The target is the bacterial large ribosomal subunit protein bL21, with the sequence: MYAIIETGGKQIKVTEGQEIYVEKIAAEANDSVTFDKVLFVGGDDVKVGAPYVDGASVTAKVEKQGRQKKITVIKFKPKKNYHRKQGHRQPYTKLVVEKINA

The starting binder is an antibody Fv, with the sequence: VH: QVQLVQSGAEVKKPGASVKVSCKASGYTFTYAVIHWVRQAPGQGLEWMGYIVPLPDETNYHQNFKDRVTMTRDTSISTAYMELSRLRSDDTAVYYCARGLGKRMFMFIMDPWGQGTTVTVSS VL: DIVMSQSPSSLSASVGDRVTITCKSSQSLFKSSKGINLLAWYQQKPGKSPKLLIYWASTLQSGVPDRFSGSGSGTDFTLTISSLQPEDFATYYCQQALKGITFGQGTKLEIK

The site comprises strand residues, including target Tyr2, Ile4, Lys13 and Phe40, and a loop spanning target Gly43 to Asp54. Heavy-chain CDR-H2 covers the strands, while CDR-H1 and CDR-H3 meet the loop. Residues are numbered sequentially along each chain, not by an antibody scheme. All structures, and all effects on binding, are computed rather than measured.

## Variant 1

Heavy-chain arginine 103 to glycine accompanies light-chain alanine 97 to glycine. The arginine hydrogen-bonds to the target Asp54 backbone and lies against like-charged target Lys47; the alanine has no stable contact. Predicted binding is about the same, so the starting design remains the current lead. Heavy-chain Gly103 only grazes target Val46, and relief from repulsion may offset the lost bond.

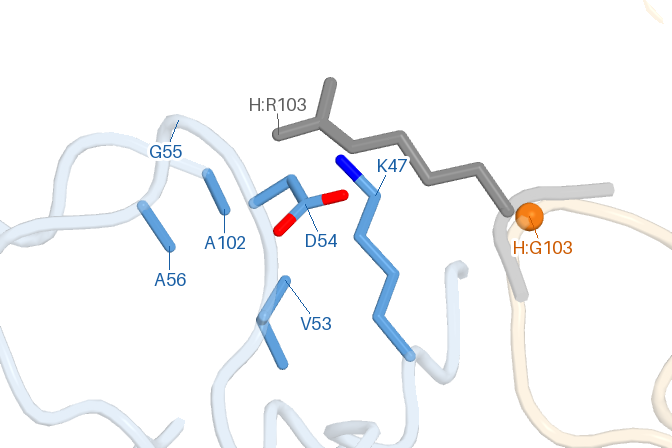
Heavy-chain arginine 103 to glycine, with the old side chain gray, the new residue orange and target residues, including Lys47 and Asp54, blue. Each close-up shows one of several predicted models, with close polar atoms joined by dashes; the text goes by what most predictions agree on, which may be fewer bonds.

## Variant 2

Heavy-chain tyrosine 31 to methionine and leucine 54 to asparagine replace a ring resting on target Ala50 and Pro51 and a side chain brushing target Gln11. The prediction is a large setback, and both are discarded. No reliable pose emerges, so contacts cannot explain the loss.

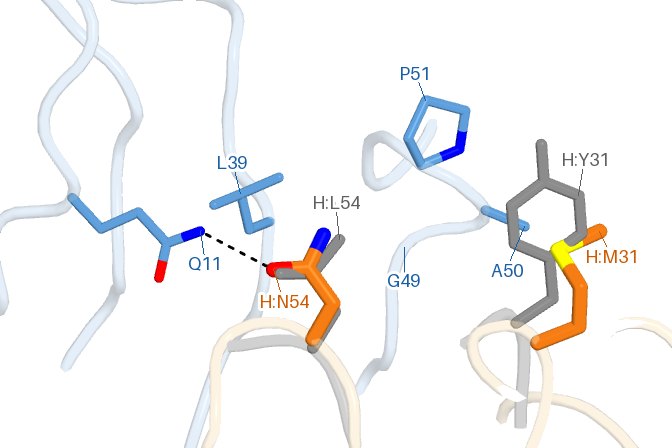
Heavy-chain tyrosine 31 to methionine and leucine 54 to asparagine, with target Gln11, Ala50 and Pro51.

## Variant 3

Heavy-chain glycine 101 to asparagine and methionine 104 to glutamine alter residues that scarcely reach target Val48 and Asp45, respectively. The variant is predicted to bind more tightly and becomes the current lead. Heavy-chain Gln104 hydrogen-bonds to the target Asp54 backbone, and the charge clash between heavy-chain Arg103 and target Lys47 disappears. Both effects plausibly help, although neither mutation is isolated.

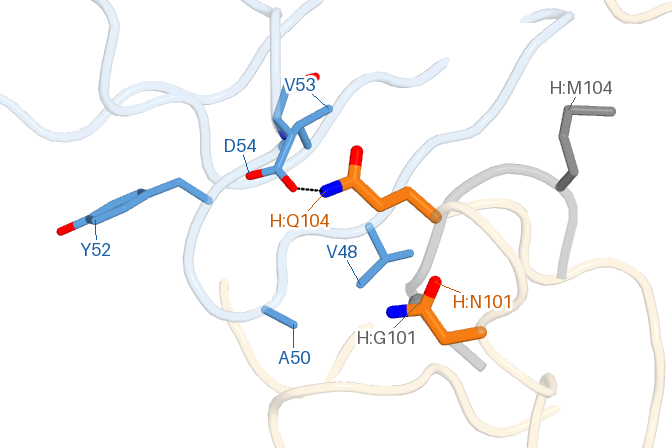
Heavy-chain glycine 101 to asparagine and methionine 104 to glutamine, with the old binder overlaid on the new pose near target Val48 and Asp54.

## Variant 4

Heavy-chain tyrosine 31 to asparagine removes the ring from target Ala50 and Pro51. The change is neutral for modelled binding and is not kept. The asparagine still meets target Ala50, suggesting that the proline contact is dispensable.

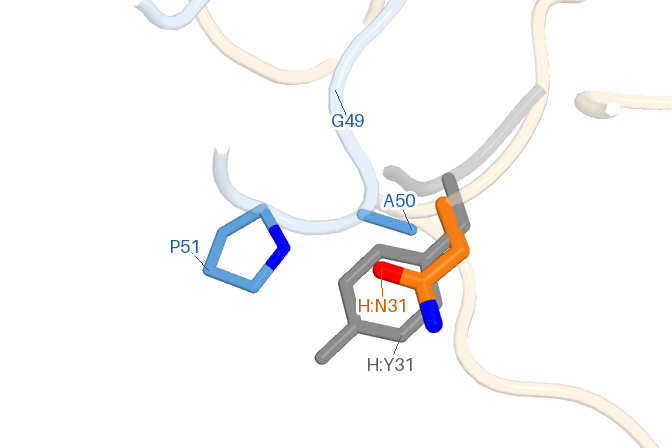
Heavy-chain tyrosine 31 to asparagine, beside target Gly49, Ala50 and Pro51.

## Variant 5

Heavy-chain valine 52 to isoleucine is paired with glutamate 57 to isoleucine. The valine touches target Phe40 and Val48. The glutamate lies against target Tyr2, Ile4 and Phe40, hydrogen-bonds to that tyrosine and forms a salt bridge with target Lys13. The computed consequence is a loss of binding, and the current lead stands. Most nonpolar packing survives, but isoleucine can form neither polar bond, which is the likely cost.

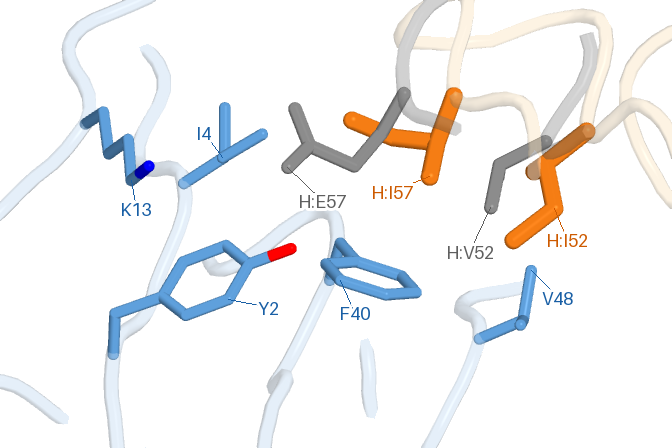
Heavy-chain valine 52 to isoleucine and glutamate 57 to isoleucine, with target Tyr2, Lys13, Phe40 and Val48.

## Variant 6

Heavy-chain alanine 32 to serine adds a hydroxyl to a residue with no persistent target contact. Predicted binding increases, and the mutation is carried forward. The serine also stays off the target, but neighbouring heavy-chain Val33 now settles against target Val48, so the benefit may come from the positioning of CDR-H1.

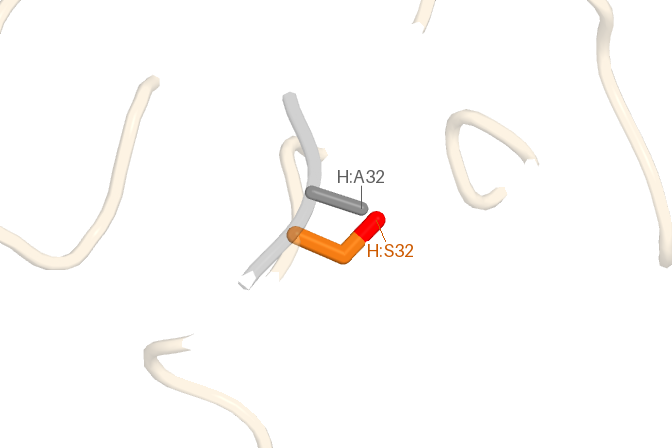
Heavy-chain alanine 32 to serine, with no target residue near enough to draw.

## Variant 7

Heavy-chain glutamine 104 to glycine changes a residue that, in the current lead, touches target Val53 and Asp54 and hydrogen-bonds to the backbone at target Val48 and Asp54. The variant is expected to bind far worse and is dropped. The glycine merely skims target Val46 and Lys47, and packing shifts elsewhere. Losing the side chain and loosening the backbone may unsettle CDR-H3.

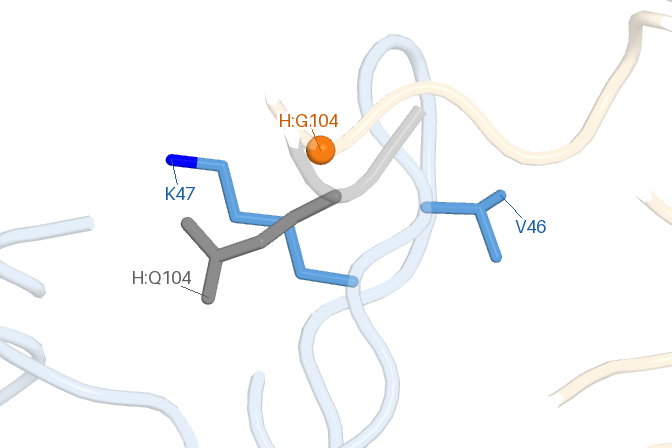
Heavy-chain glutamine 104 to glycine, with the old binder overlaid on the new pose near target Val46 and Lys47.

## Variant 8

Heavy-chain tyrosine 50 to leucine and glutamate 57 to tyrosine replace, respectively, a marginal neighbour of target Phe40 and Val46 and the polar partner of target Tyr2 and Lys13. The modelled result is a severe setback, and neither is retained. The pose is too uncertain to interpret, although tyrosine cannot supply a salt bridge.

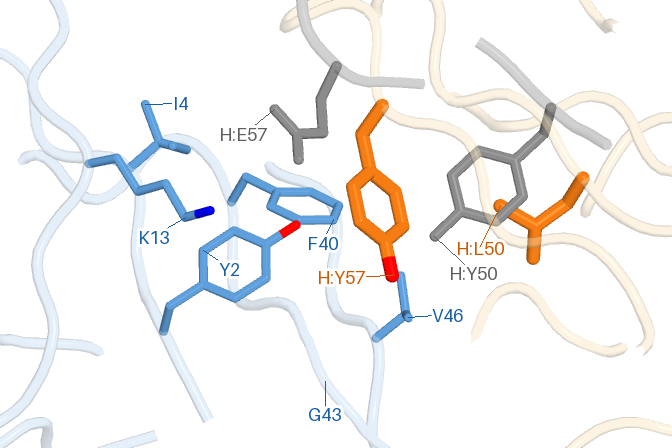
Heavy-chain tyrosine 50 to leucine and glutamate 57 to tyrosine, with target Tyr2, Lys13, Phe40 and Val46.

## Variant 9

Heavy-chain methionine 106 to valine and phenylalanine 107 to methionine alter residues resting on target Val48 and Val46, respectively. The variant and the current lead are predicted to bind about equally, so the lead is unchanged. Both contacts persist amid some repacking nearby, suggesting that these valines accept various nonpolar partners.

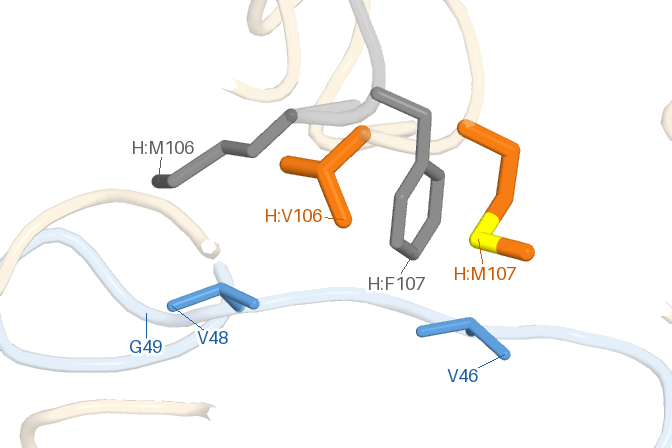
Heavy-chain methionine 106 to valine and phenylalanine 107 to methionine, with target Val46 and Val48.

## Variant 10

Heavy-chain valine 33 to leucine comes with asparagine 101 to aspartate. The valine sits against target Val48, while the asparagine hardly reaches target Ala50. The pair helps predicted binding and enters the current lead. The leucine keeps the contact with target Val48, joined by heavy-chain Val52, whereas the aspartate has no stable target partner and heavy-chain Gln104 loses its hydrogen bonds to the target backbone. Fuller nonpolar packing may outweigh that loss, but the mutations' contributions cannot be separated.

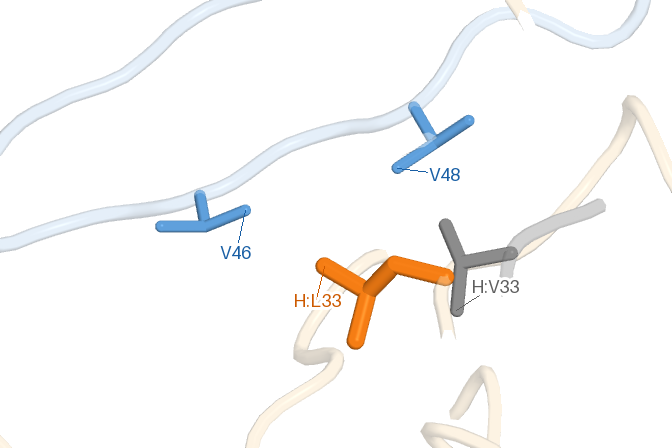
Heavy-chain valine 33 to leucine, beside target Val46 and Val48.

## Variant 11

Heavy-chain glutamate 57 to isoleucine is combined with light-chain leucine 98 to lysine. The glutamate bonds to target Tyr2 and Lys13, and the leucine brushes target Asp44. The computed effect is a loss of binding, so both are set aside. The isoleucine retains only packing on target Ile4 and Phe40, and the new lysine finds no lasting contact. The missing polar bonds are again the probable cause.

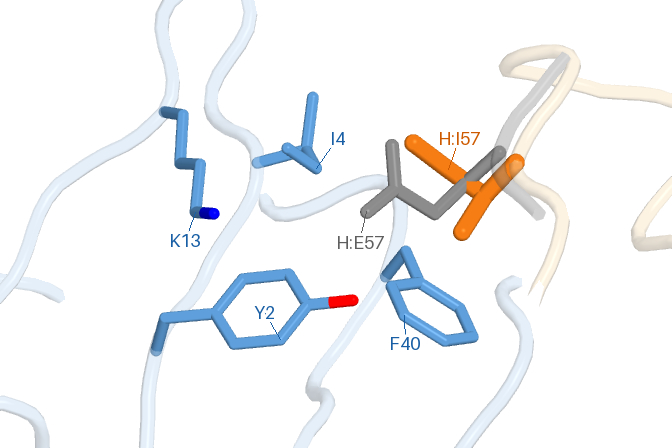
Heavy-chain glutamate 57 to isoleucine, with target Tyr2, Ile4, Lys13 and Phe40.

## Variant 12

Heavy-chain serine 32 to tyrosine and phenylalanine 107 to leucine affect a glancing contact with target Val48 and a firmer one with target Val46. Predicted binding shows essentially no change, and neither is adopted. Both contacts remain, while heavy-chain Leu100 gains target Val46 and Lys47 and heavy-chain Met106 leaves target Val48, shifts that may cancel.

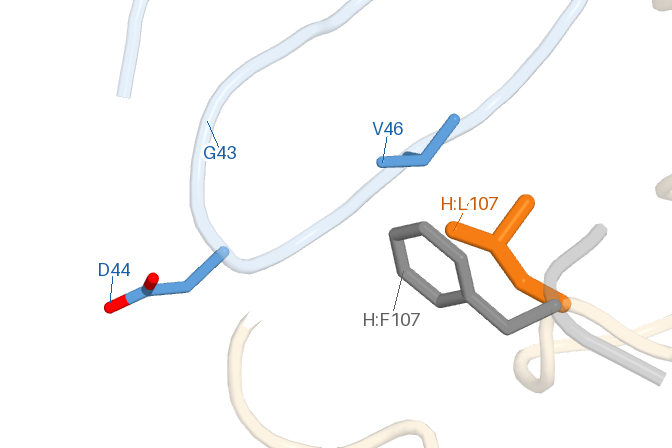
Heavy-chain phenylalanine 107 to leucine, near target Gly43, Asp44 and Val46.

## Variant 13

Light-chain lysine 31 to arginine exchanges the salt-bridge partner of target Asp45. The variant is expected to bind about as well, and the lysine stays. Arginine forms the same bridge, so either positive side chain appears adequate.

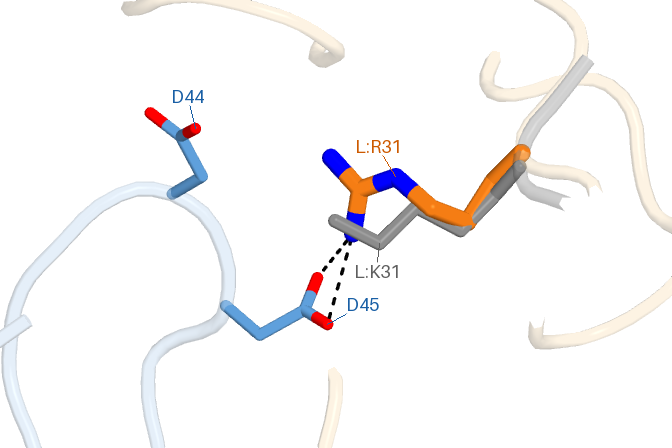
Light-chain lysine 31 to arginine, beside target Asp44 and Asp45.

## Variant 14

Heavy-chain leucine 33 to tyrosine changes a side chain lying against target Val48. The prediction is a major setback, and the leucine is retained. Tyrosine touches the same residue, so contacts alone do not explain the result; its rigid, hydroxyl-bearing ring may fit poorly where valine and leucine are accommodated.

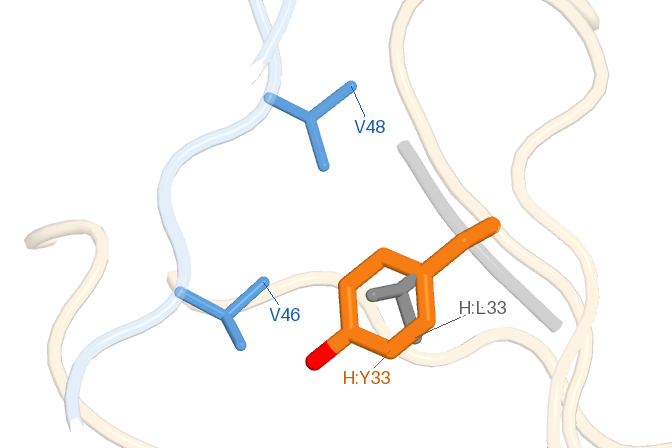
Heavy-chain leucine 33 to tyrosine, beside target Val46 and Val48.

## Variant 15

Heavy-chain glutamate 57 to arginine and phenylalanine 107 to arginine replace the partner of target Tyr2 and Lys13 and the ring on target Val46. The variant is predicted to bind far more weakly than the current lead and is rejected. Heavy-chain Arg107 keeps its packing and hydrogen-bonds to the backbone of target Gly43 and Asp44, but heavy-chain Arg57 only grazes target Ile4 and Lys13. Charge reversal beside that lysine is the likelier cause.

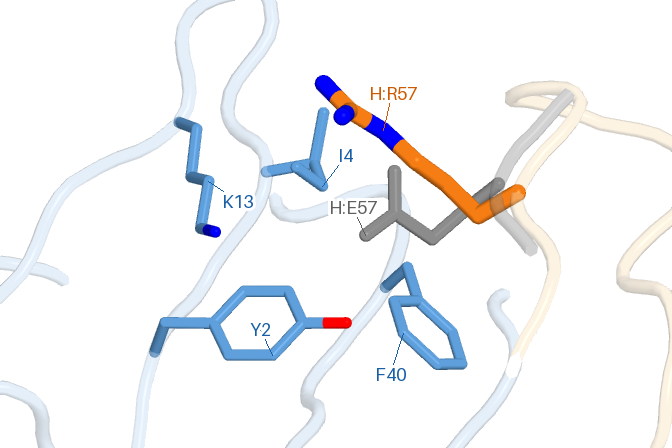
Heavy-chain glutamate 57 to arginine, with target Tyr2, Ile4, Lys13 and Phe40.

## Preferences of the site

Variant 10 ranks best overall and is predicted to bind far better than the start. It carries heavy-chain Ser32, Leu33, Asp101 and Gln104, and its interface is modelled with confidence.

Its sequence is: VH: QVQLVQSGAEVKKPGASVKVSCKASGYTFTYSLIHWVRQAPGQGLEWMGYIVPLPDETNYHQNFKDRVTMTRDTSISTAYMELSRLRSDDTAVYYCARGLDKRQFMFIMDPWGQGTTVTVSS VL: DIVMSQSPSSLSASVGDRVTITCKSSQSLFKSSKGINLLAWYQQKPGKSPKLLIYWASTLQSGVPDRFSGSGSGTDFTLTISSLQPEDFATYYCQQALKGITFGQGTKLEIK

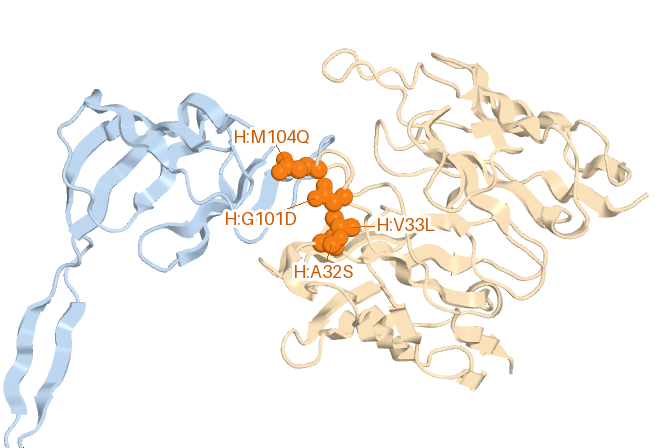
The whole final complex, with the target pale blue, the binder pale orange and side chains differing from the start as orange spheres.

On the strands, the predictions favor glutamate at heavy-chain 57, facing target Tyr2 and Lys13, with heavy-chain Tyr50, Val52 and Pro55 covering the nonpolar surface around target Phe40. Every variant lacking that glutamate fares worse, although each also carries another mutation.

On the loop, they favor an aliphatic residue such as leucine at heavy-chain 33 against target Val48, nonpolar residues at heavy-chain 106 and 107 over target Val48 and Val46, and glutamine at heavy-chain 104. Serine is preferred to alanine at heavy-chain 32, and either lysine or arginine at light-chain 31 pairs with target Asp45. They argue against tyrosine at heavy-chain 33, glycine at heavy-chain 104, the combination of heavy-chain Met31 and Asn54, and removing or reversing the charge at heavy-chain 57.